A nanobody against a MoaD/ThiS family protein

The target is a MoaD/ThiS family protein from a Dehalococcoidia bacterium: MLNAACVDSEGLVEKNVKVKLPLLLRKFAGGQEVVEVAGYDITECLGNLTAQFPGLRRWLFTKQGEVATYVRLFINRRQASVDAELKDGDELLILIAVSGG

The starting binder is a nanobody: QVQLQESGGGLVQAGGSLRLSCAASGRTFIIKMMGWFRQAPGKEREFVAAVRLKTGRTYNADSVKGRFTISRDNAKNTVSLQMNSLKPEDTAVYYCAASRSQLPYPDWFAYWGQGTQVTVSS

Predicted structure:
């Protein structure tokens, strides 16, 4: 368990959000386009997502645990940072940026 | 290169309090999270608490929730663990740890102190 007992923090309530995965990554989540995940902010949401689907971890994070620079994150169609707080019912869109080439 | 130095360990009676401190030095700008792990004799090392240095967001193991409070002082590159209502089961070596990640996954904590003993007597 990657985050055993680490989800809860003082005075904070986890939000339940829908994570929409890019086509390239759906195979690591059982083929699912949308996965429901909990978290206080985007960082925790990604952590819980990758705890549930370990194959996503190496695509979303560097070896040091930082979000990979080619990953782009949107909350309700607006680009967001990993520190953005979530609200119940938010939709987190994950995209993989490819170079135009 | 990051160095971590713990202080504040010792012997305390059950129900008592103790405050641990950890100072980080070296290339501290790479660290995004600092926290505490503990290891009792014959047991696996376990996560206790962590704090994201940028936001102050804290994470606590269920076994210490409500009793331990982690806090940070970014100006001094230190974190502290206030331990209240201590139980004999809290007896362990406590390790300060640091990570380049903003997530408290145990395997991403790459920098470790030498540990400080906390002993809680009945």
């Amino acid at each position: 368990m990657l985050n055993a007992a680490c989800v809860d923090s003082e005075g904070l309530v986890e939000k339940n959000v829908k994570v929409k995965l890019p086509l390239l990554l759906r195979k690591f989540a059982g083929g699912q386009e949308v996965v429901e995940v909990a978290g206080y902010d985007i960082t925790e949401c990604l952590g819980n997502l990758t705890a549930q689907f370990p194959g996503l971890r190496r695509w979303l994070f560097t070896k040091q645990g930082e979000v990979a620079t080619y990953v782009r994150l949107f909350i309700n169609r607006r680009q967001a940072s990993v520190d953005a707080e979530l609200k119940d019912g938010d939709e987190l869109l994950i995209l993989i940026a490819v170079s135009g080439g | 290169q990051v160095q971590l130095q713990e202080s504040g360990g010792g012997l305390v009676q059950a129900g008592g309090s103790l405050r641990l401190s950890c100072a980080a030095s070296g290339r501290t700008f790479i660290i995004k999270m600092m926290g505490w792990f503990r290891q009792a004799p014959g047991k696996e090392r376990e996560f206790v608490a962590a704090v994201r240095l940028k936001t102050g967001r804290t994470y606590n193991a269920d076994s210490v929730k409500g009793r331990f409070t982690i806090s940070r002082d970014n100006a001094k590159n230190t974190v502290s663990l206030q331990m209240n209502s201590l139980k004999p089961e809290d007896t362990a070596v406590y390790y300060c740890a640091a990570s380049r990640s903003q997530l408290p996954y145990p395997d991403w904590f790459a920098y470790w102190g030498q540990g400080t003993q906390v002993t809680v007597s009945s």

The site combines helical target residues, including Thr43, Glu44, Gly47 and Arg57, with loops bearing Asp41, Asp83 and the stretch from Phe61 to Glu66. Basic side chains in the nanobody's CDR1 and CDR2 loops meet the acidic groups, while CDR3 lies across Thr43, Gly47 and Phe61. Residues are numbered sequentially along each chain, not by an antibody scheme. All structures and effects on binding come from computational prediction, not measurement.

The first design, W108H in CDR3, is expected to reduce affinity greatly. Binder Trp108 rests against target Arg57, Phe61, Gln64 and Gly65, whereas the histidine variant cannot be placed reliably. A smaller, more polar ring probably covers this patch poorly. The starting nanobody remains the working design.

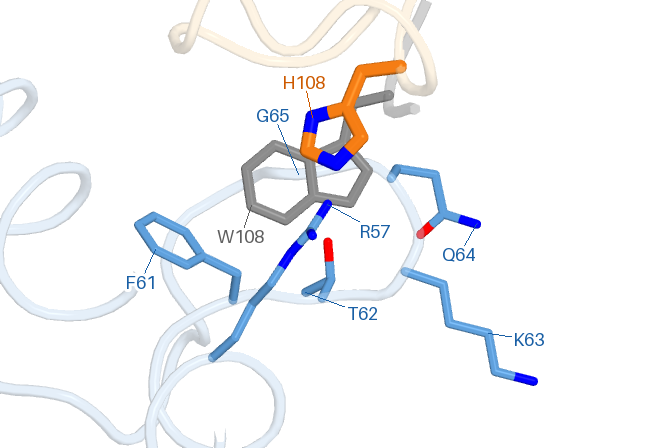
W108H beside target Arg57, Phe61, Gln64 and Gly65, with the old side chain gray, the new one orange and target residues blue. Only one of the repeated predictions is pictured each time, with dashes for its possible hydrogen bonds; only those that persist from model to model count as bonds in the text.

With R52H/Y105F, predicted affinity is lower. Binder Arg52 in CDR2 pairs with target Asp41 and Asp83, and Tyr105 in CDR3 hydrogen-bonds to target Thr50 and the Gly47 backbone. The mutations remove a charge and a hydroxyl, but the resulting pose is uncertain and neither loss can be singled out.

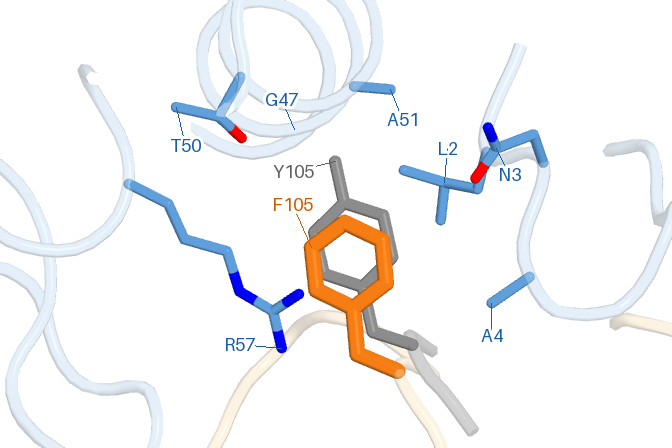
Y105F beside target Leu2, Gly47 and Thr50.

Y105H alone is predicted to be harmless, with no clear gain, and is not retained. Histidine gives up the tyrosine's contacts but touches and hydrogen-bonds to target Arg57, while new salt bridges appear elsewhere. These exchanges may roughly balance.

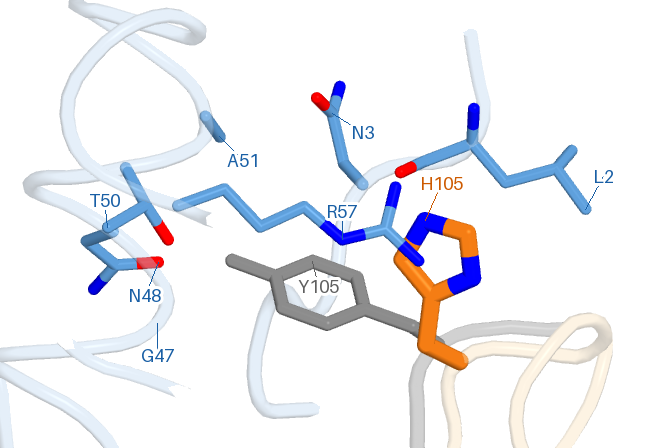
Y105H beside target Gly47, Thr50 and Arg57.

Y105W/D107E is expected to enhance affinity and becomes the working design. Binder Trp105 lacks the tyrosine's hydrogen bonds but spans target Gly47 and Arg57, and Glu107 preserves the aspartate's salt bridge to that arginine. The broader ring, the longer acid or both may improve the fit.

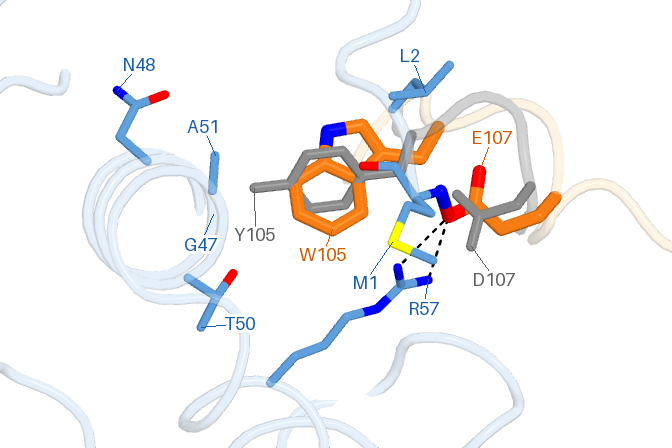
Y105W/D107E beside target Gly47, Thr50 and Arg57.

Y59E, in CDR2, is predicted to be very harmful. Binder Tyr59 lies against target Val7 and Glu44 and hydrogen-bonds to the latter. The variant has no dependable pose, plausibly because it removes the ring and sets one acid beside another.

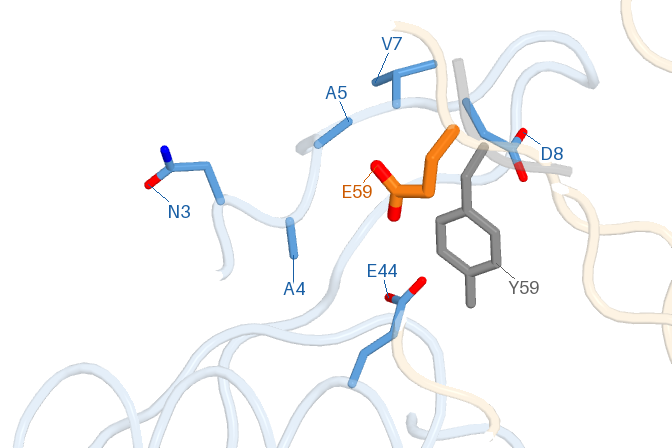
Y59E beside target Val7, Asp8 and Glu44.

For T58K/P106E, predicted affinity is higher, and both mutations are carried forward. Binder position 58 in CDR2 only grazes target Asp8 and Ser9 before and after, and position 106 in CDR3 has no consistent partner in either form. Lysine may suit the acidic surroundings, but the contacts do not explain the gain.

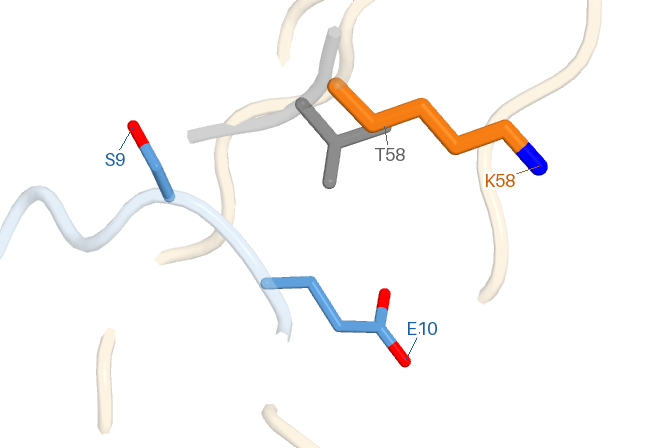
T58K beside target Ser9 and Glu10.

Y59E/S101F is expected to reduce affinity sharply and yields no trustworthy pose. Besides repeating the acid at position 59, it replaces CDR3 Ser101, which hydrogen-bonds to the backbone of target Gly65. Since Y59E was already damaging alone, the effect of phenylalanine remains unknown.

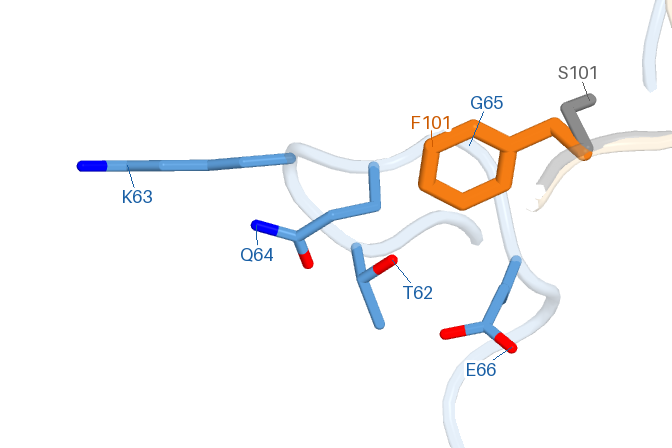
S101F, laid onto the earlier design's pose, beside target Gln64, Gly65 and Glu66.

The CDR3 pair Q102S/L103I gives much lower predicted affinity. Binder Ser102 loses the glutamine's hydrogen bond to target Asp83 and just brushes Thr43. Binder Ile103 keeps the leucine's contacts with target Thr43 and Phe61 but not Glu44. Shorter reach at one position or altered branching at the other could be responsible.

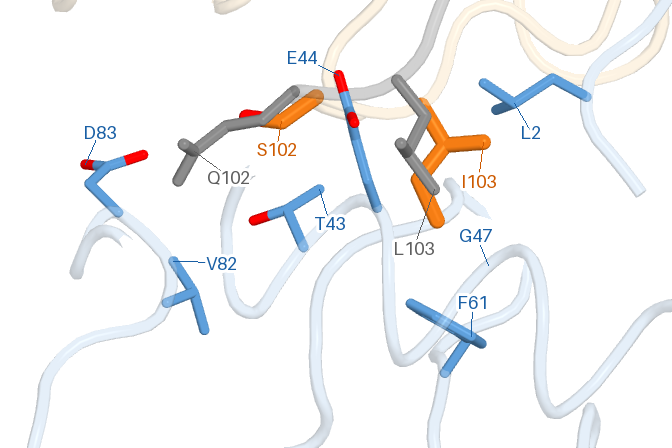
Q102S/L103I beside target Thr43, Glu44, Phe61 and Asp83.

Y59R is predicted to be strongly harmful. Arginine forms a salt bridge with target Glu44 in place of the tyrosine's packing and hydrogen bond, while binder Arg100 loses its bridge to target Glu66. With both charges disfavored at position 59, the neutral aromatic side chain seems to matter more than charge pairing.

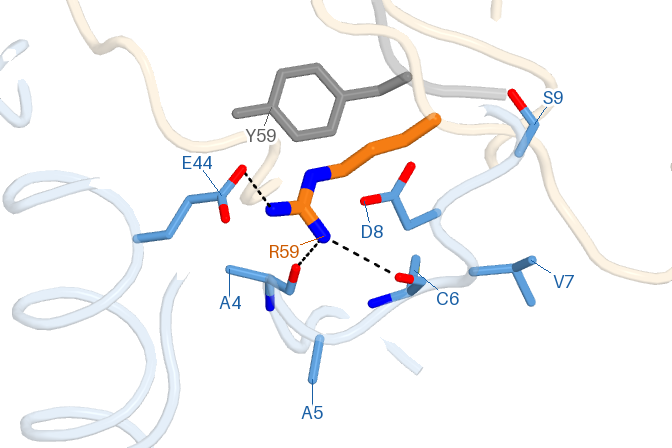
Y59R beside target Val7, Asp8 and Glu44.

Predicted affinity falls steeply with R52L/K54A. In the working design, these CDR2 residues form salt bridges with target Asp41 and Asp83, respectively. The variant cannot be positioned with confidence, and leaving both acids without their partners is a likely cause.

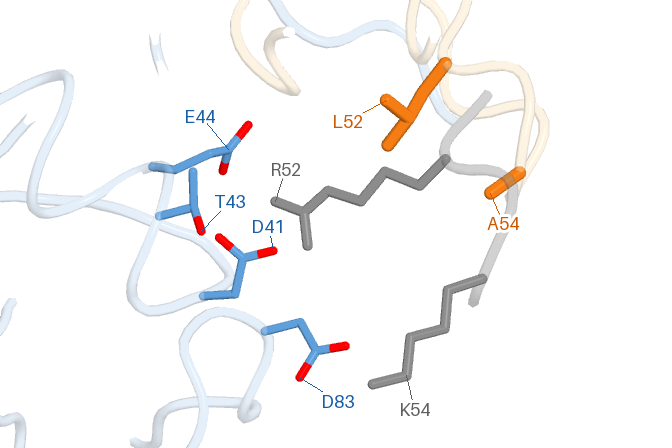
R52L/K54A beside target Asp41 and Asp83.

K32H/R100T is expected to reduce affinity substantially. Binder Lys32 in CDR1 and Arg100 in CDR3 both pair with target Glu66. Histidine scarcely reaches that acid, and threonine instead hydrogen-bonds to the backbone of target Gln64, apparently a poor exchange for the salt bridges.

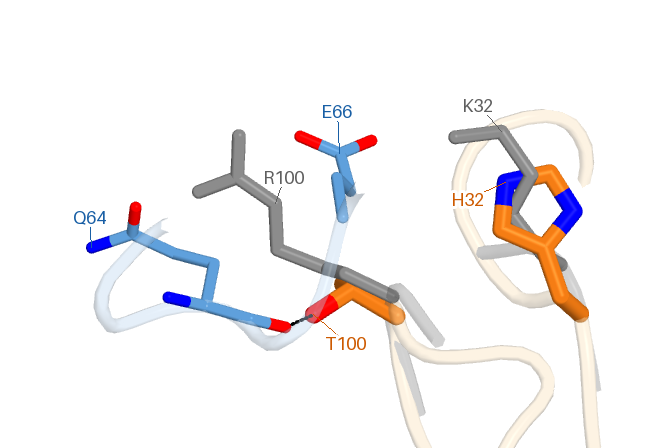
K32H/R100T beside target Gln64 and Glu66.

For S101Y/Q102F, predicted affinity is far lower. The original binder residues hydrogen-bond to the target's Gly65 backbone and Asp83, respectively, and no reliable pose emerges after their replacement. Adjacent bulky rings may crowd this part of CDR3, though their effects cannot be separated.

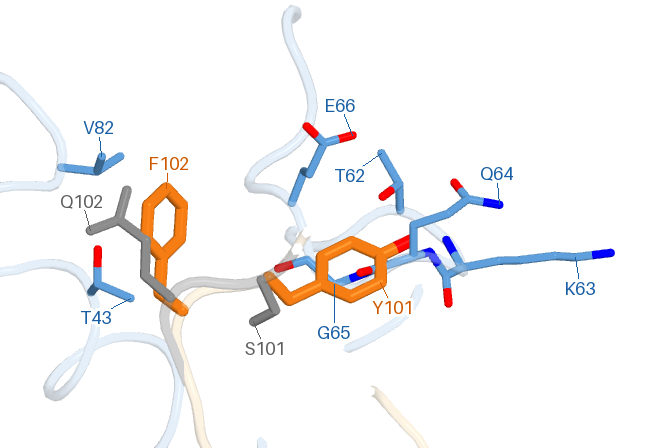
S101Y/Q102F, laid onto the earlier design's pose, beside target Thr43, Gly65 and Val82.

Q102L is predicted to be helpful and joins the working design. Binder position 102 trades its hydrogen bond with target Asp83 for packing against Thr43. Leucine may suit the threonine's methyl group, and the lost bond may be worth little where water competes for it.

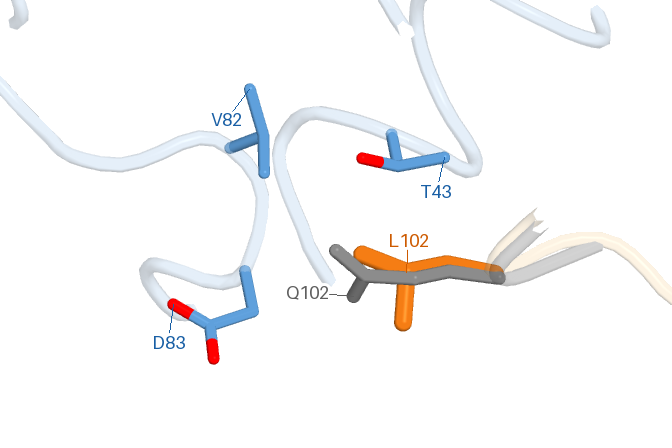
Q102L beside target Thr43, Val82 and Asp83.

W108I lowers predicted affinity by a wide margin. Isoleucine still touches target Gln64 and Gly65, but loses Arg57, Phe61 and the tryptophan's hydrogen bond to the Lys63 backbone. Together with W108H, this suggests that the patch needs the full indole, with its breadth and its hydrogen-bond donor.

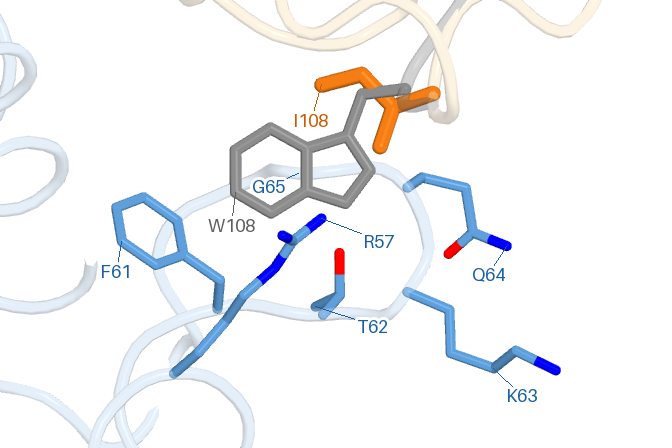
W108I beside target Arg57, Phe61, Lys63, Gln64 and Gly65.

L102N is expected to reduce affinity. Asparagine only skims target Thr43 and Asp83, and binder Trp108 loses contact with target Arg57. Because asparagine is close to leucine in size but polar, the result supports a role for nonpolar packing against Thr43.

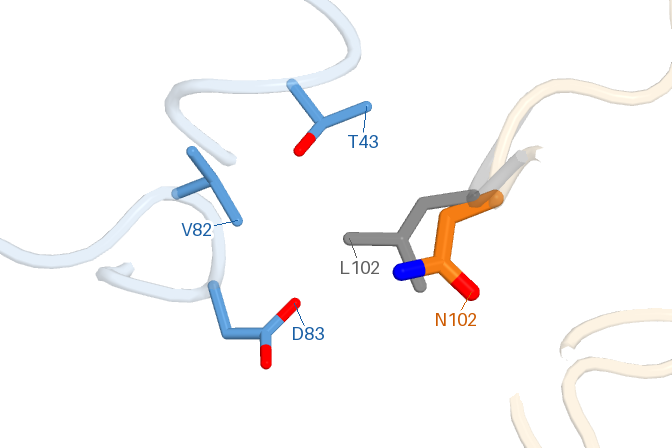
L102N beside target Thr43, Val82 and Asp83.

R57Y, in the binder's CDR2, is predicted to be harmful. Tyrosine preserves the arginine's packing against target Leu12 and Tyr40 but cannot form its salt bridge with Glu44. The charge therefore appears to contribute.

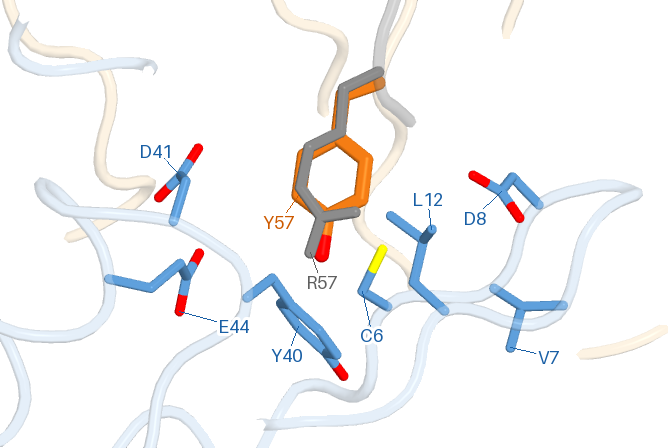
Binder R57Y beside target Leu12, Tyr40 and Glu44.

With R52L/K58N, predicted affinity is much lower. Binder Leu52 loses the bridge to target Asp41 and finds no lasting contact, while position 58 stays peripheral. The bridge from binder Lys32 to target Glu66 also disappears. Every design lacking Arg52 fares worse, which implicates that arginine, although it is never changed alone.

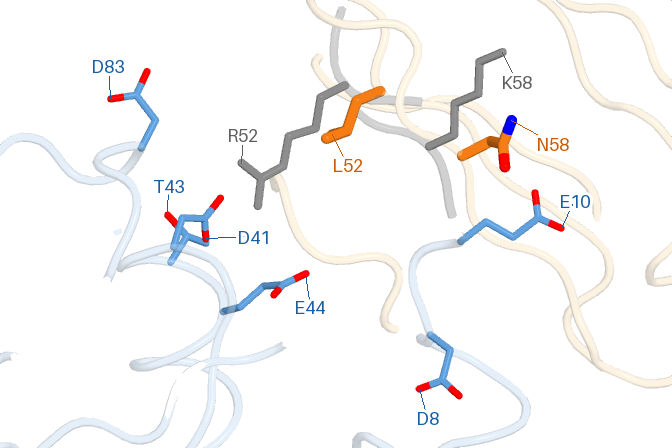
R52L/K58N beside target Asp8, Asp41 and Asp83.

The best design overall carries T58K/Q102L/Y105W/P106E/D107E. Its predicted affinity is much higher than that of the starting nanobody, and its interface is modelled with moderate confidence.

Its sequence is: QVQLQESGGGLVQAGGSLRLSCAASGRTFIIKMMGWFRQAPGKEREFVAAVRLKTGRKYNADSVKGRFTISRDNAKNTVSLQMNSLKPEDTAVYYCAASRSLLPWEEWFAYWGQGTQVTVSS

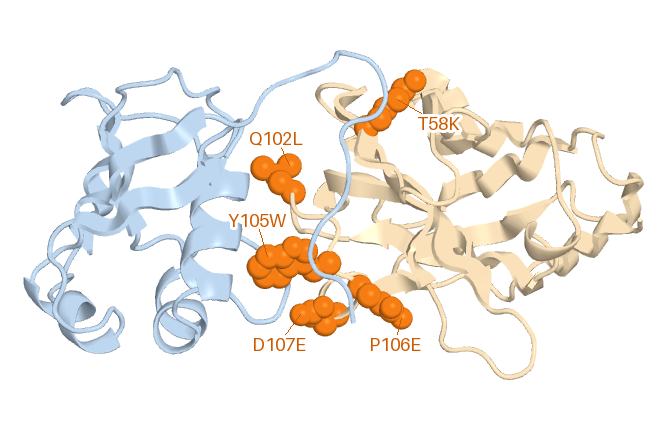
The final complex, with the target pale blue, the binder pale orange and side chains that differ from the start as orange spheres.

The predictions favor a binder that packs CDR3 against this target and meets the surrounding acids with positive charges. Binder position 108 calls for tryptophan against target Arg57 and the Phe61 loop, position 102 for leucine against target Thr43, and position 59 for tyrosine beside target Glu44. Arginine at binder position 57 pairs with that same acid. Single mutations support each of these choices.

Evidence from paired mutations favors keeping binder Arg52 and Lys54 opposite target Asp41 and Asp83, and binder Lys32 and Arg100 opposite target Glu66. It also favors binder Trp105 with Glu107 around target Arg57, and gives no reason to replace binder Ser101 or Leu103. Binder Lys58 and Glu106 are favored together for unclear reasons, although Glu106 touches target Met1 in the final model. The changes to avoid, by these predictions, are shrinking Trp108, charging position 59, putting a polar residue at 102, placing rings at both 101 and 102, and stripping the basic side chains that face the target's acids.